Designing a nanobody against a replication initiation protein

A binder to this replication initiation protein from Betaproteobacteria faced a mixed surface, where aromatic and aliphatic side chains lay beside acidic ones. The chemical problem was to shield the nonpolar groups from water without stranding a charge or overfilling the space.

Target sequence: KSSSGWYKTTVEEFAREMEVPDSYLNNFKNLRIRVIEPAIKELVEKDGWKIEFIPEKEGRKVARLHFKFERA

Starting nanobody: EVQLVESGGGLVQPGGSLRLSCAASGYTSSIVLTGWYRQAPGKGREFVAAIFRDGSTQYADSVKGRFTISRDNSKNTVYLQMNSLRAEDTAVYYCAAITFRGRRLTYWGQGTQVTVSS

This is the structural model for those sequences.
């Protein structure tokens, strides 16, 4: 369905807003596992959202994050 | 960090209309989406509608065509226009805001009662 809602941001802005160490900017695996996935899990489990997260690369580095929100 | 206050609830006859307001204060620029939820007596909380930062909207199937969510950014307020109200719409309506900021991801208002009764 095309009724999805989106939140799009840069990795740098997301990390700053979530107050994570700047070192995570160069280690996307840690950002994903320690910050992104737990936040998605909370929103899915506590608020009933379906959330697909889609990283976007520039070269070898993840530069942007797209979050797609849906309700069943 | 974000505070939400609902208003506009009340008693209305079937077929009537109400407009709910959700006024936000605090770090409102960090809000990713604002949603309306409702909870009827003896039931769990149910999603009603949401409006995203990009202006897109989502609705529960049970309210599509009857309810409209909108936003006035100059007032930091999200509205739920409820038309063609039915008895089954009777519930406490809550607004909630999701932020990706700090430790708390979701903020809730206090709720406003909507009663649809003849």
């Amino acid at each position: 369905k095309s009724s999805s809602g989106w939140y799009k941001t840069t990795v740098e802005e997301f990390a700053r807003e979530m107050e994570v160490p700047d070192s995570y900017l160069n280690n996307f695996k840690n950002l994903r596992i320690r910050v992104i996935e737990p936040a998605i899990k909370e929103l899915v489990e506590k608020d009933g959202w379906k959330i697909e997260f889609i990283p976007e690369k520039e070269g070898r580095k993840v530069a942007r994050l797209h979050f797609k929100f849906e309700r069943a | 960090e974000v505070q939400l206050v609902e208003s506009g609830g009340g008693l209305v006859q079937p077929g009537g209309s109400l407009r709910l307001s959700c006024a936000a204060s605090g770090y409102t620029s960090s809000i990713v989406l604002t949603g309306w939820y409702r909870q009827a007596p003896g039931k769990g909380r149910e999603f009603v509608a949401a409006i995203f930062r990009d202006g897109s909207t989502q609705y529960a199937d049970s309210v599509k065509g009857r309810f409209t969510i909108s936003r006035d950014n100059s007032k930091n307020t999200v509205y739920l226009q409820m038309n063609s109200l039915r008895a089954e719409d009777t519930a406490v309506y809550y607004c909630a805001a999701i932020t990706f900021r700090g430790r708390r991801l979701t903020y809730w208002g206090q709720g406003t009662q909507v009663t649809v009764s003849s």

Every structure and every effect on binding described here was computed, not measured. Numbering runs sequentially along each chain, following no antibody scheme, and residues belong to the binder unless assigned to the target.

At the start, Leu33 in CDR1 and Phe52 in CDR2 lay against target Trp49 and Phe69. In CDR3, Phe100 sat among target Tyr7, Phe14, Met18, Leu43, Phe67 and Phe69, while Arg101 formed a salt bridge with target Glu17. Each variant was built on the best design so far and compared with it.

1. The CDR3 substitutions p.Phe100Thr, p.Gly102Glu and p.Thr106Asn were predicted to make a far looser binder. No reliable pose emerged, so the new contacts were unknown. Plausibly, threonine was too small to replace the ring in its hydrophobic pocket, and glutamate brought negative charge to an acidic edge. The starting design was kept.

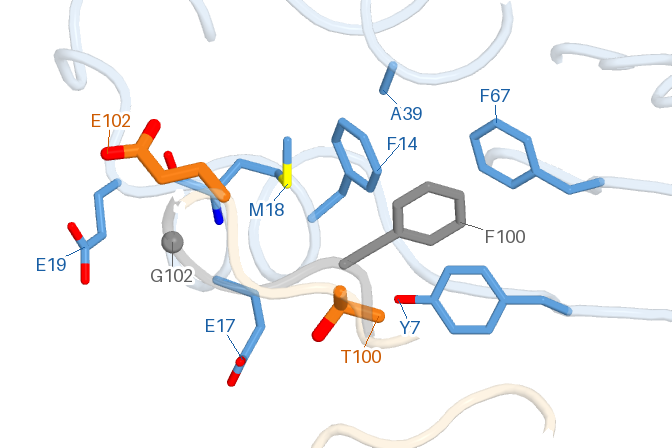
Substitutions p.Phe100Thr and p.Gly102Glu are laid onto the earlier pose near target Tyr7, Phe14 and Glu17, with old side chains gray, new ones orange and target residues blue. These views use one predicted model apiece and draw its polar contacts as dashes; a bond that most other predictions lack is treated as absent in the text.

2. A binder carrying p.Gln58Trp and p.Leu105Phe underperformed the starting design in predicted binding. In CDR2, Gln58 had hydrogen-bonded to the backbone of target Ser3, Phe69 and Arg71, whereas tryptophan only rested against Ser2, Ser3 and Arg71 of the target. In CDR3, Phe105 lost leucine's contact with target Met18. Either ring may have been too bulky, and neither was retained.

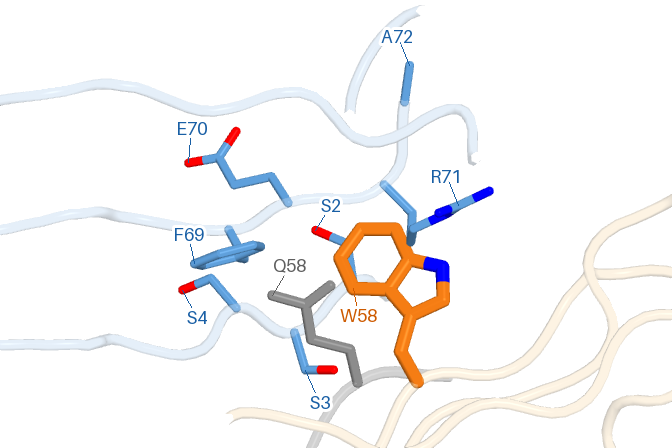
Substitution p.Gln58Trp is shown with target Ser2, Ser3 and Arg71.

3. With p.Tyr59Trp and p.Gly102Lys, the complex was predicted to be tighter. Lys102 preserved glycine's backbone hydrogen bond to target Glu17 and added contact with target Met18 and Glu19. Its hydrocarbon stem and positive tip probably suited this partly nonpolar, partly acidic edge. Trp59 in CDR2 only grazed target Ser2. Both substitutions were carried forward.

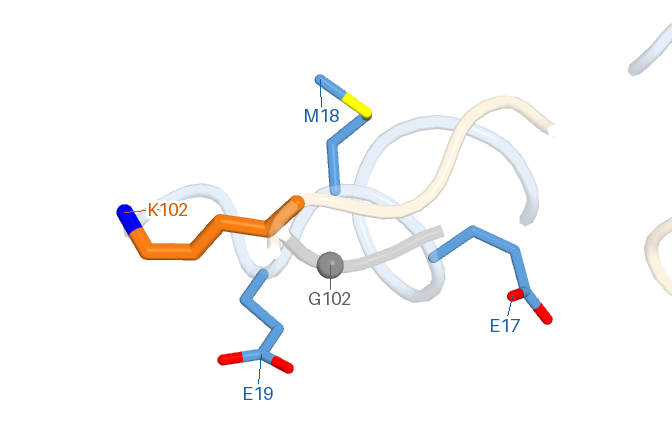
Substitution p.Gly102Lys is shown with target Glu17, Met18 and Glu19.

4. The variant with p.Val32Ile and p.Gln58Val was computed to bind better than the best design so far. Ile32 in CDR1 met the same target rings as valine, Tyr7 and Phe69, perhaps more snugly. Val58 exchanged glutamine's hydrogen bonds for nonpolar contact with target Ser4 and Arg71, so those bonds appeared dispensable. Both were adopted.

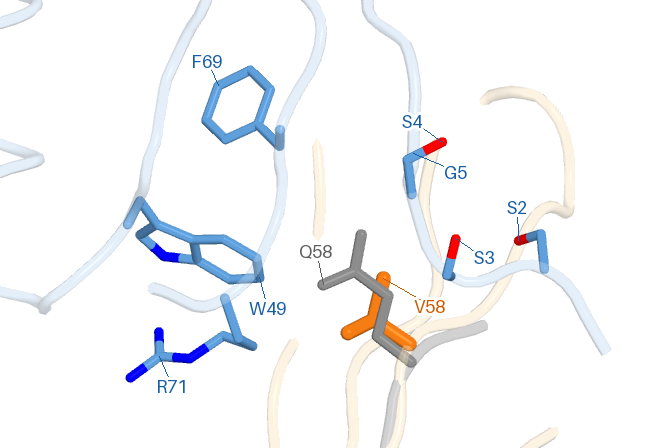
Substitution p.Gln58Val is shown with target Ser3, Ser4 and Arg71.

5. The predicted effect of p.Asp54Ser and p.Val58Phe was negative. Ser54 in CDR2 settled against target Trp6, which aspartate had scarcely reached. Phe58 spread beyond valine's contacts to target Ser3, Gly5, Trp49 and Glu70. More contact did not mean a better fit, possibly because the ring crowded the site. The pair was discarded.

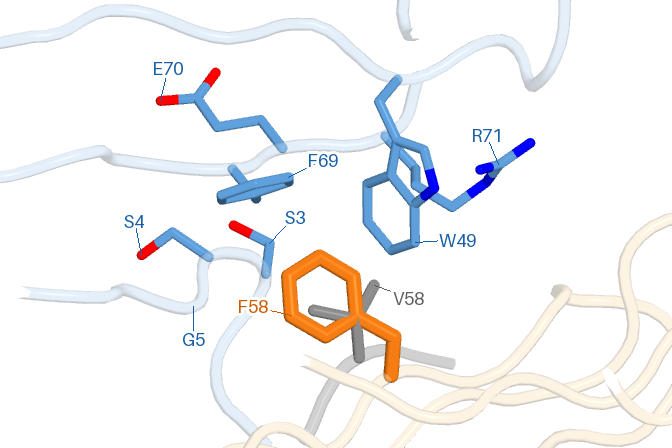
Substitution p.Val58Phe is shown with target Ser4, Gly5, Trp49 and Arg71.

6. Together, p.Ile32Leu, p.Ser56Arg and p.Thr57Asn left predicted binding about the same. Leucine, an isomer of isoleucine, kept the contacts with target Tyr7 and Phe69. In CDR2, Arg56 leaned on target Gly5, while Asn57, like threonine before it, hardly met the target. The best design so far stood.

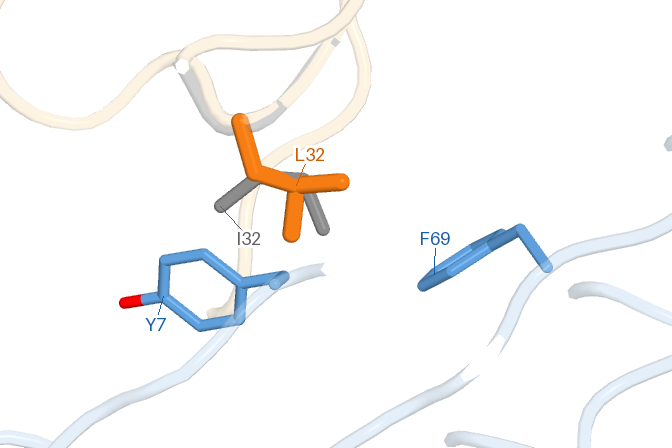
Substitution p.Ile32Leu is shown with target Tyr7 and Phe69.

7. The binder bearing p.Tyr27Pro and p.Phe100Tyr fell short of the best design so far in modelled binding. Proline in CDR1 removed a hydrogen bond to target Glu17, and the Arg101 salt bridge also disappeared. Tyr100 reached target Met18 but lost target Tyr7, Phe14 and Phe67, suggesting that a hydroxyl fitted poorly in this nonpolar pocket. Neither change was kept.

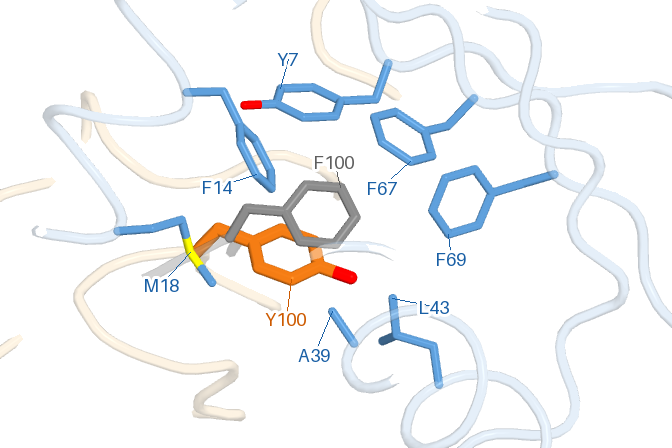
Substitution p.Phe100Tyr is shown with target Tyr7, Phe14, Met18 and Phe67.

8. With p.Arg53Tyr and p.Asp54Glu in CDR2, the complex was expected to hold about as tightly as before. Tyr53 gave up arginine's contact with target Tyr7, while the longer Glu54 reached target Trp6. These changes may have offset each other or mattered little, and they were not adopted.

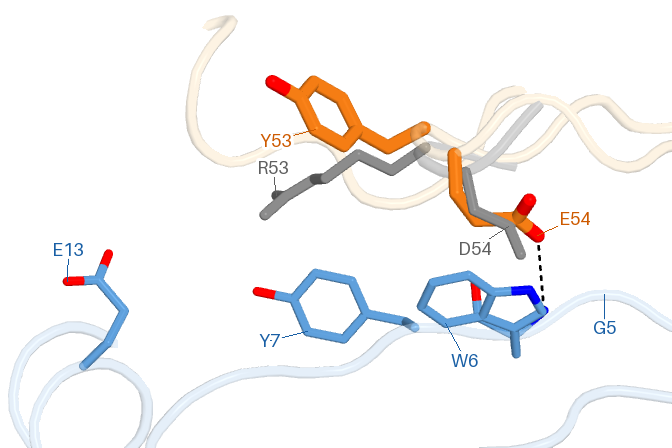
Substitutions p.Arg53Tyr and p.Asp54Glu are shown with target Trp6 and Tyr7.

9. The variant with p.Leu33Arg and p.Arg101His was computed to bind far worse. Arg33 gained a salt bridge to target Asp47 but left target Phe69, and His101 reduced the salt bridge with target Glu17 to a hydrogen bond. The new ion pair probably could not repay the cost of placing charge on an aromatic patch. The variant was dropped.

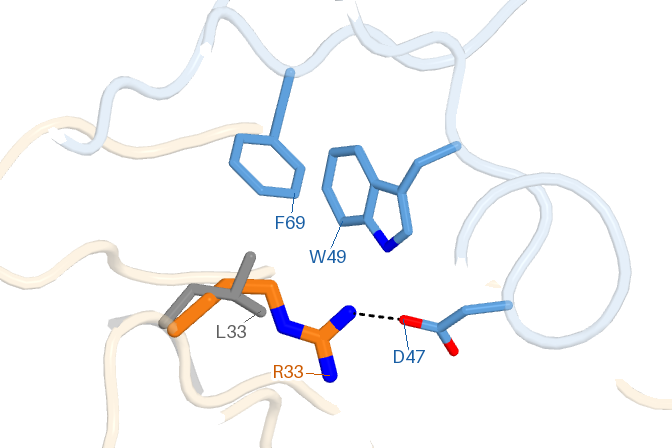
Substitution p.Leu33Arg is shown with target Asp47, Trp49 and Phe69.

10. The predicted effect of p.Ser56Arg and p.Thr57Asp was roughly neutral. In place of glancing contacts, Arg56 hydrogen-bonded to the backbone of target Ser4, and the Asp57 backbone bonded to target Ser3. Bonds to this terminal loop may merely have replaced bonds to water. The best design so far was unchanged.

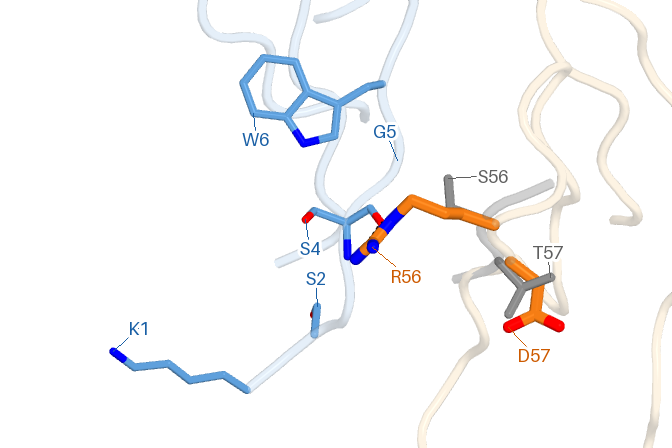
Substitutions p.Ser56Arg and p.Thr57Asp are shown with target Ser2, Ser4 and Gly5.

11. Combining p.Ile31Thr, p.Leu33Phe and p.Leu105Met was predicted to make a tighter binder. Phe33 kept leucine's partners, target Trp49 and Phe69, now offering ring against ring. Thr31 only brushed target Tyr7, but its CDR1 neighbors gained hydrogen bonds, Ser29 to target Tyr7 and Ser30 to target Glu17. Met105 retained target Leu43 while losing target Ala39 and Glu42. A better-seated CDR1 was a plausible explanation, although no substitution could be credited alone. All three were carried forward.

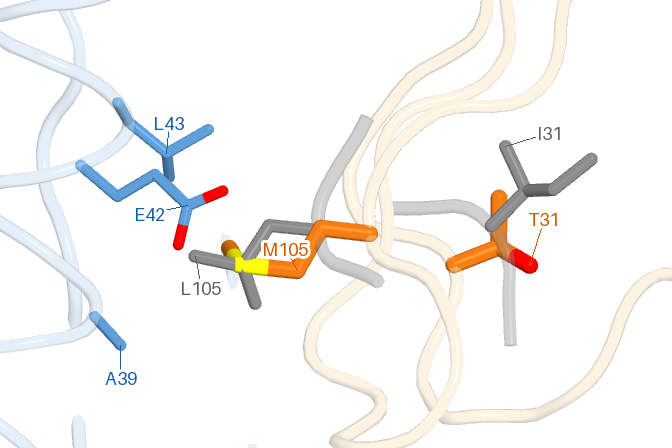
Substitutions p.Leu105Met and p.Ile31Thr are shown, with target Ala39, Glu42 and Leu43.

12. A binder carrying p.Ile32Gly and p.Phe100Pro greatly underperformed the best design so far in predicted binding. Gly32 lost target Phe69, and Pro100 no longer reached target Ala39, Leu43 or Phe67. The Ser29 and Ser30 hydrogen bonds vanished too. Both substitutions removed nonpolar bulk and probably disturbed their loops, and both were discarded.

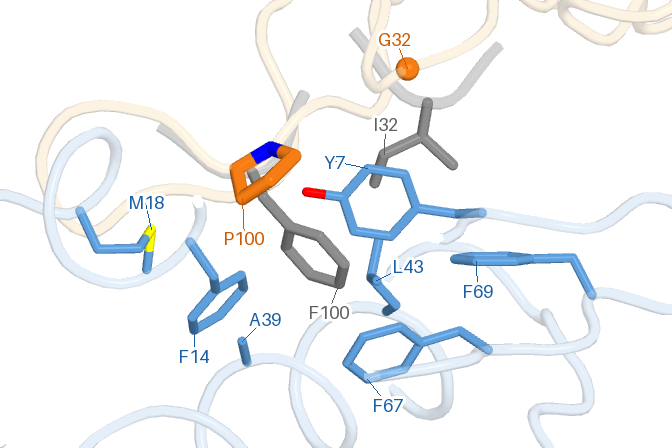
Substitutions p.Phe100Pro and p.Ile32Gly are shown with target Tyr7, Phe14, Phe67 and Phe69.

13. With p.Phe33Pro and p.Arg101Lys, the modelled complex was far less tight. The binder shifted, and Pro33 met target Tyr7 instead of target Trp49 and Phe69. Lys101, although still positive, did not preserve the salt bridge to target Glu17. Proline may have distorted CDR1, which also lost its Ser29 and Ser30 hydrogen bonds. Neither change was retained.

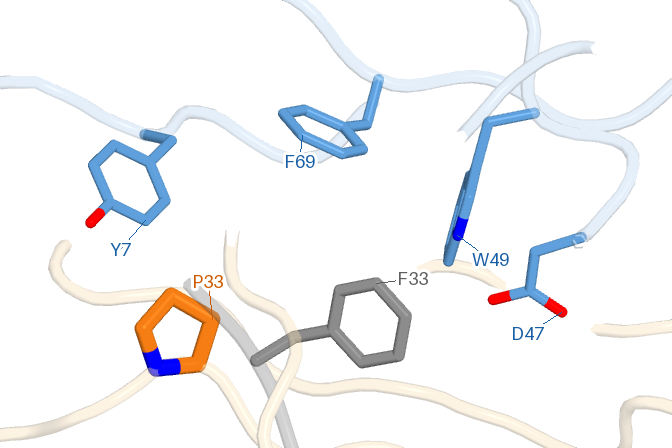
Substitution p.Phe33Pro is shown with target Tyr7, Trp49 and Phe69.

14. The variant with the reversions p.Trp59Tyr and p.Lys102Gly was computed to bind far worse. Tyr59 lost tryptophan's contact with target Ser3, and Gly102 lost lysine's hold on target Glu17, Met18 and Glu19. The neighboring salt bridge from Arg103 to target Glu19 also broke. This supported the pair adopted in variant 3, which stayed, without separating their contributions.

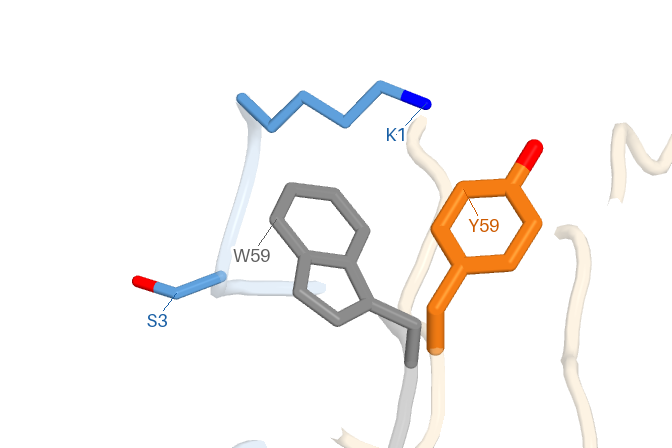
Substitution p.Trp59Tyr is shown with target Lys1 and Ser3.

15. The predicted effect of p.Phe33His, p.Phe52Ser and p.Met105Val was strongly negative. His33 still met target Trp49 and Phe69, though with a more polar ring, and Val105 added target Ala39 and Glu42. Ser52, however, lost phenylalanine's contacts with target Trp6, Trp49 and Phe69. Uncovering that aromatic patch seemed the likeliest cost, and the variant was set aside.

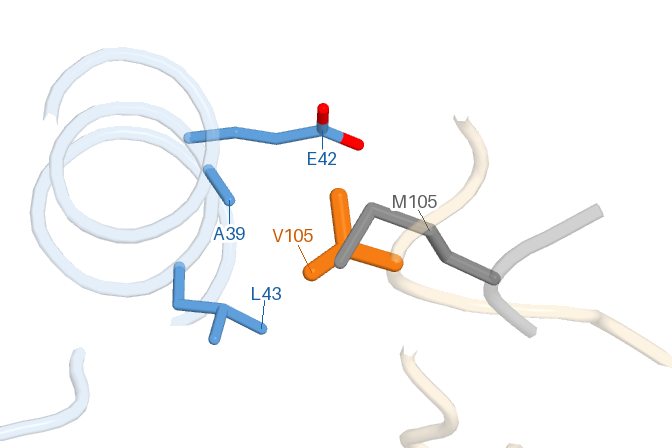
Substitution p.Met105Val is shown with target Ala39, Glu42 and Leu43.

16. Introducing p.Ile32Val, p.Arg53Leu and p.Lys102Glu was predicted to loosen binding. Val32 kept isoleucine's partners, and Leu53 gained contact with target Tyr7. Glu102 preserved lysine's backbone hydrogen bond and packing but placed a carboxylate near target Glu19, so repulsion probably contributed. None was adopted.

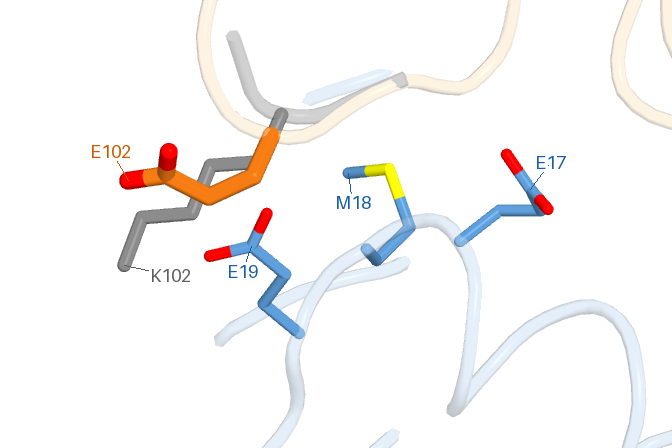
Substitution p.Lys102Glu is shown with target Glu17, Met18 and Glu19.

17. The binder bearing p.Ile32Met and p.Val58Leu fell far below the best design so far in modelled binding. Met32 still touched target Tyr7 and Phe69, while Leu58 lost target Arg71. Elsewhere, Phe100 lost target Leu43 and Arg103 lost its salt bridge. The longer side chains may have unseated the binder, although the contacts did not fully explain so large a decline. Both were discarded.

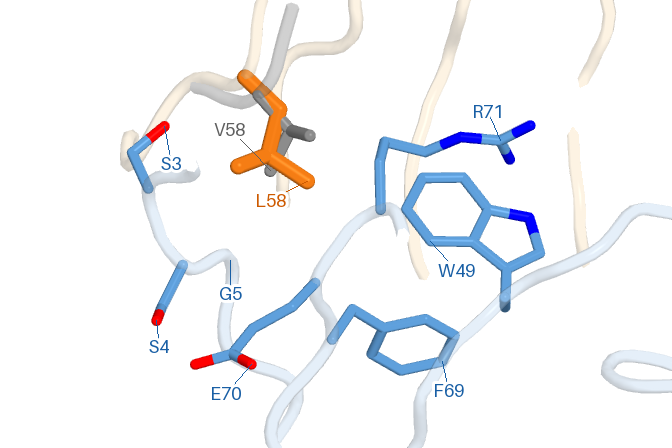
Substitution p.Val58Leu is shown with target Ser3, Ser4, Trp49 and Arg71.

18. With p.Trp59Phe and p.Met105Leu, the complex was predicted to be less tight. Leu105 kept target Leu43 and added target Glu42, whereas Phe59 no longer reached target Ser3. As with tyrosine in variant 14, the smaller ring may have been too short. The pair was not kept.

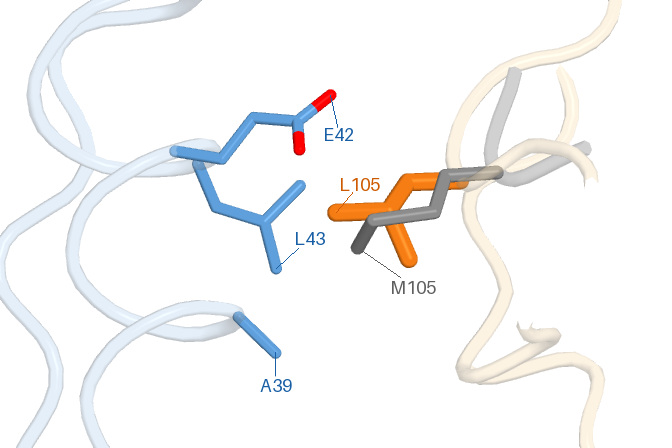
Substitution p.Met105Leu is shown with target Ala39, Glu42 and Leu43.

19. The CDR1 variant with p.Thr31Trp, p.Ile32Trp and p.Phe33Met was computed to bind far worse. Trp31 and Met33 made no stable target contact, Trp32 lost target Phe69, and the Ser29 and Ser30 hydrogen bonds disappeared. The adjacent indoles were probably too bulky for the loop to stay seated, and the variant was dropped.

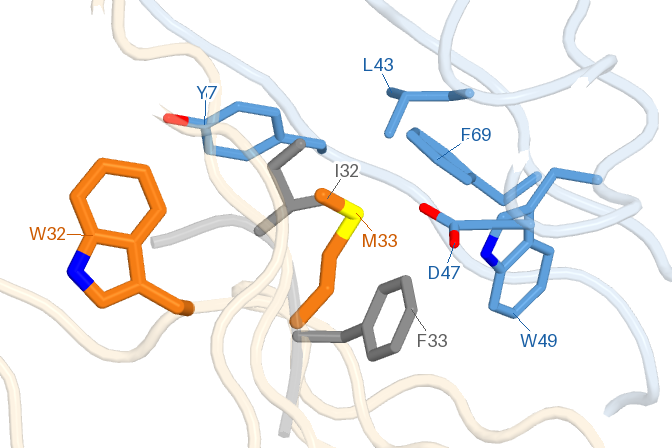
Substitutions p.Ile32Trp and p.Phe33Met are shown with target Tyr7, Trp49 and Phe69.

The best design overall was variant 11, carrying p.Ile31Thr, p.Val32Ile, p.Leu33Phe, p.Gln58Val, p.Tyr59Trp, p.Gly102Lys and p.Leu105Met. Its interface was modelled with confidence, and its predicted binding was far better than that of the starting nanobody.

Final sequence: EVQLVESGGGLVQPGGSLRLSCAASGYTSSTIFTGWYRQAPGKGREFVAAIFRDGSTVWADSVKGRFTISRDNSKNTVYLQMNSLRAEDTAVYYCAAITFRKRRMTYWGQGTQVTVSS

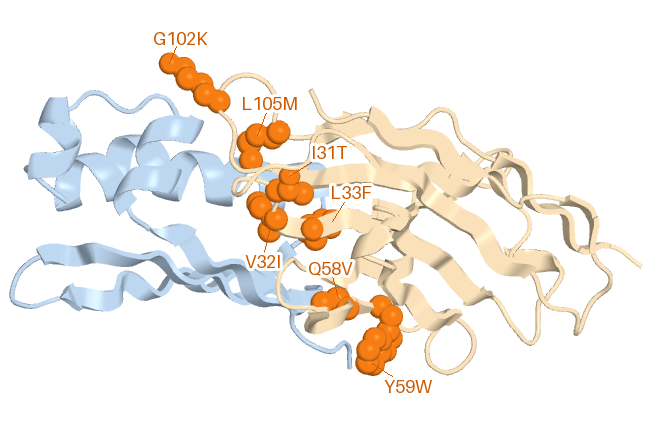
The final complex is shown with the target pale blue, the binder pale orange and side chains that differ from the start as orange spheres.

Because substitutions always came in groups, the preferences at single positions remained inferences. The predictions favored a nonpolar core: Phe100 in the pocket formed by target Tyr7, Phe14, Ala39, Leu43 and Phe67, Phe33 and Phe52 on target Trp49 and Phe69, and a medium, branched side chain such as Ile32 on target Tyr7 and Phe69. Around this core they favored compact Val58 by target Arg71, large Trp59 by target Ser3, and Met105 on target Leu43. At the acidic edge formed by target Glu17 and Glu19, they favored positive Arg101, Lys102 and Arg103, together with the hydrogen bond from Ser30. Positions 53, 54, 56 and 57 appeared more tolerant. The predictions argued against proline, polar or charged groups in the core, very small or very large residues at 32, anything bulkier than valine at 58, and negative charge at 102.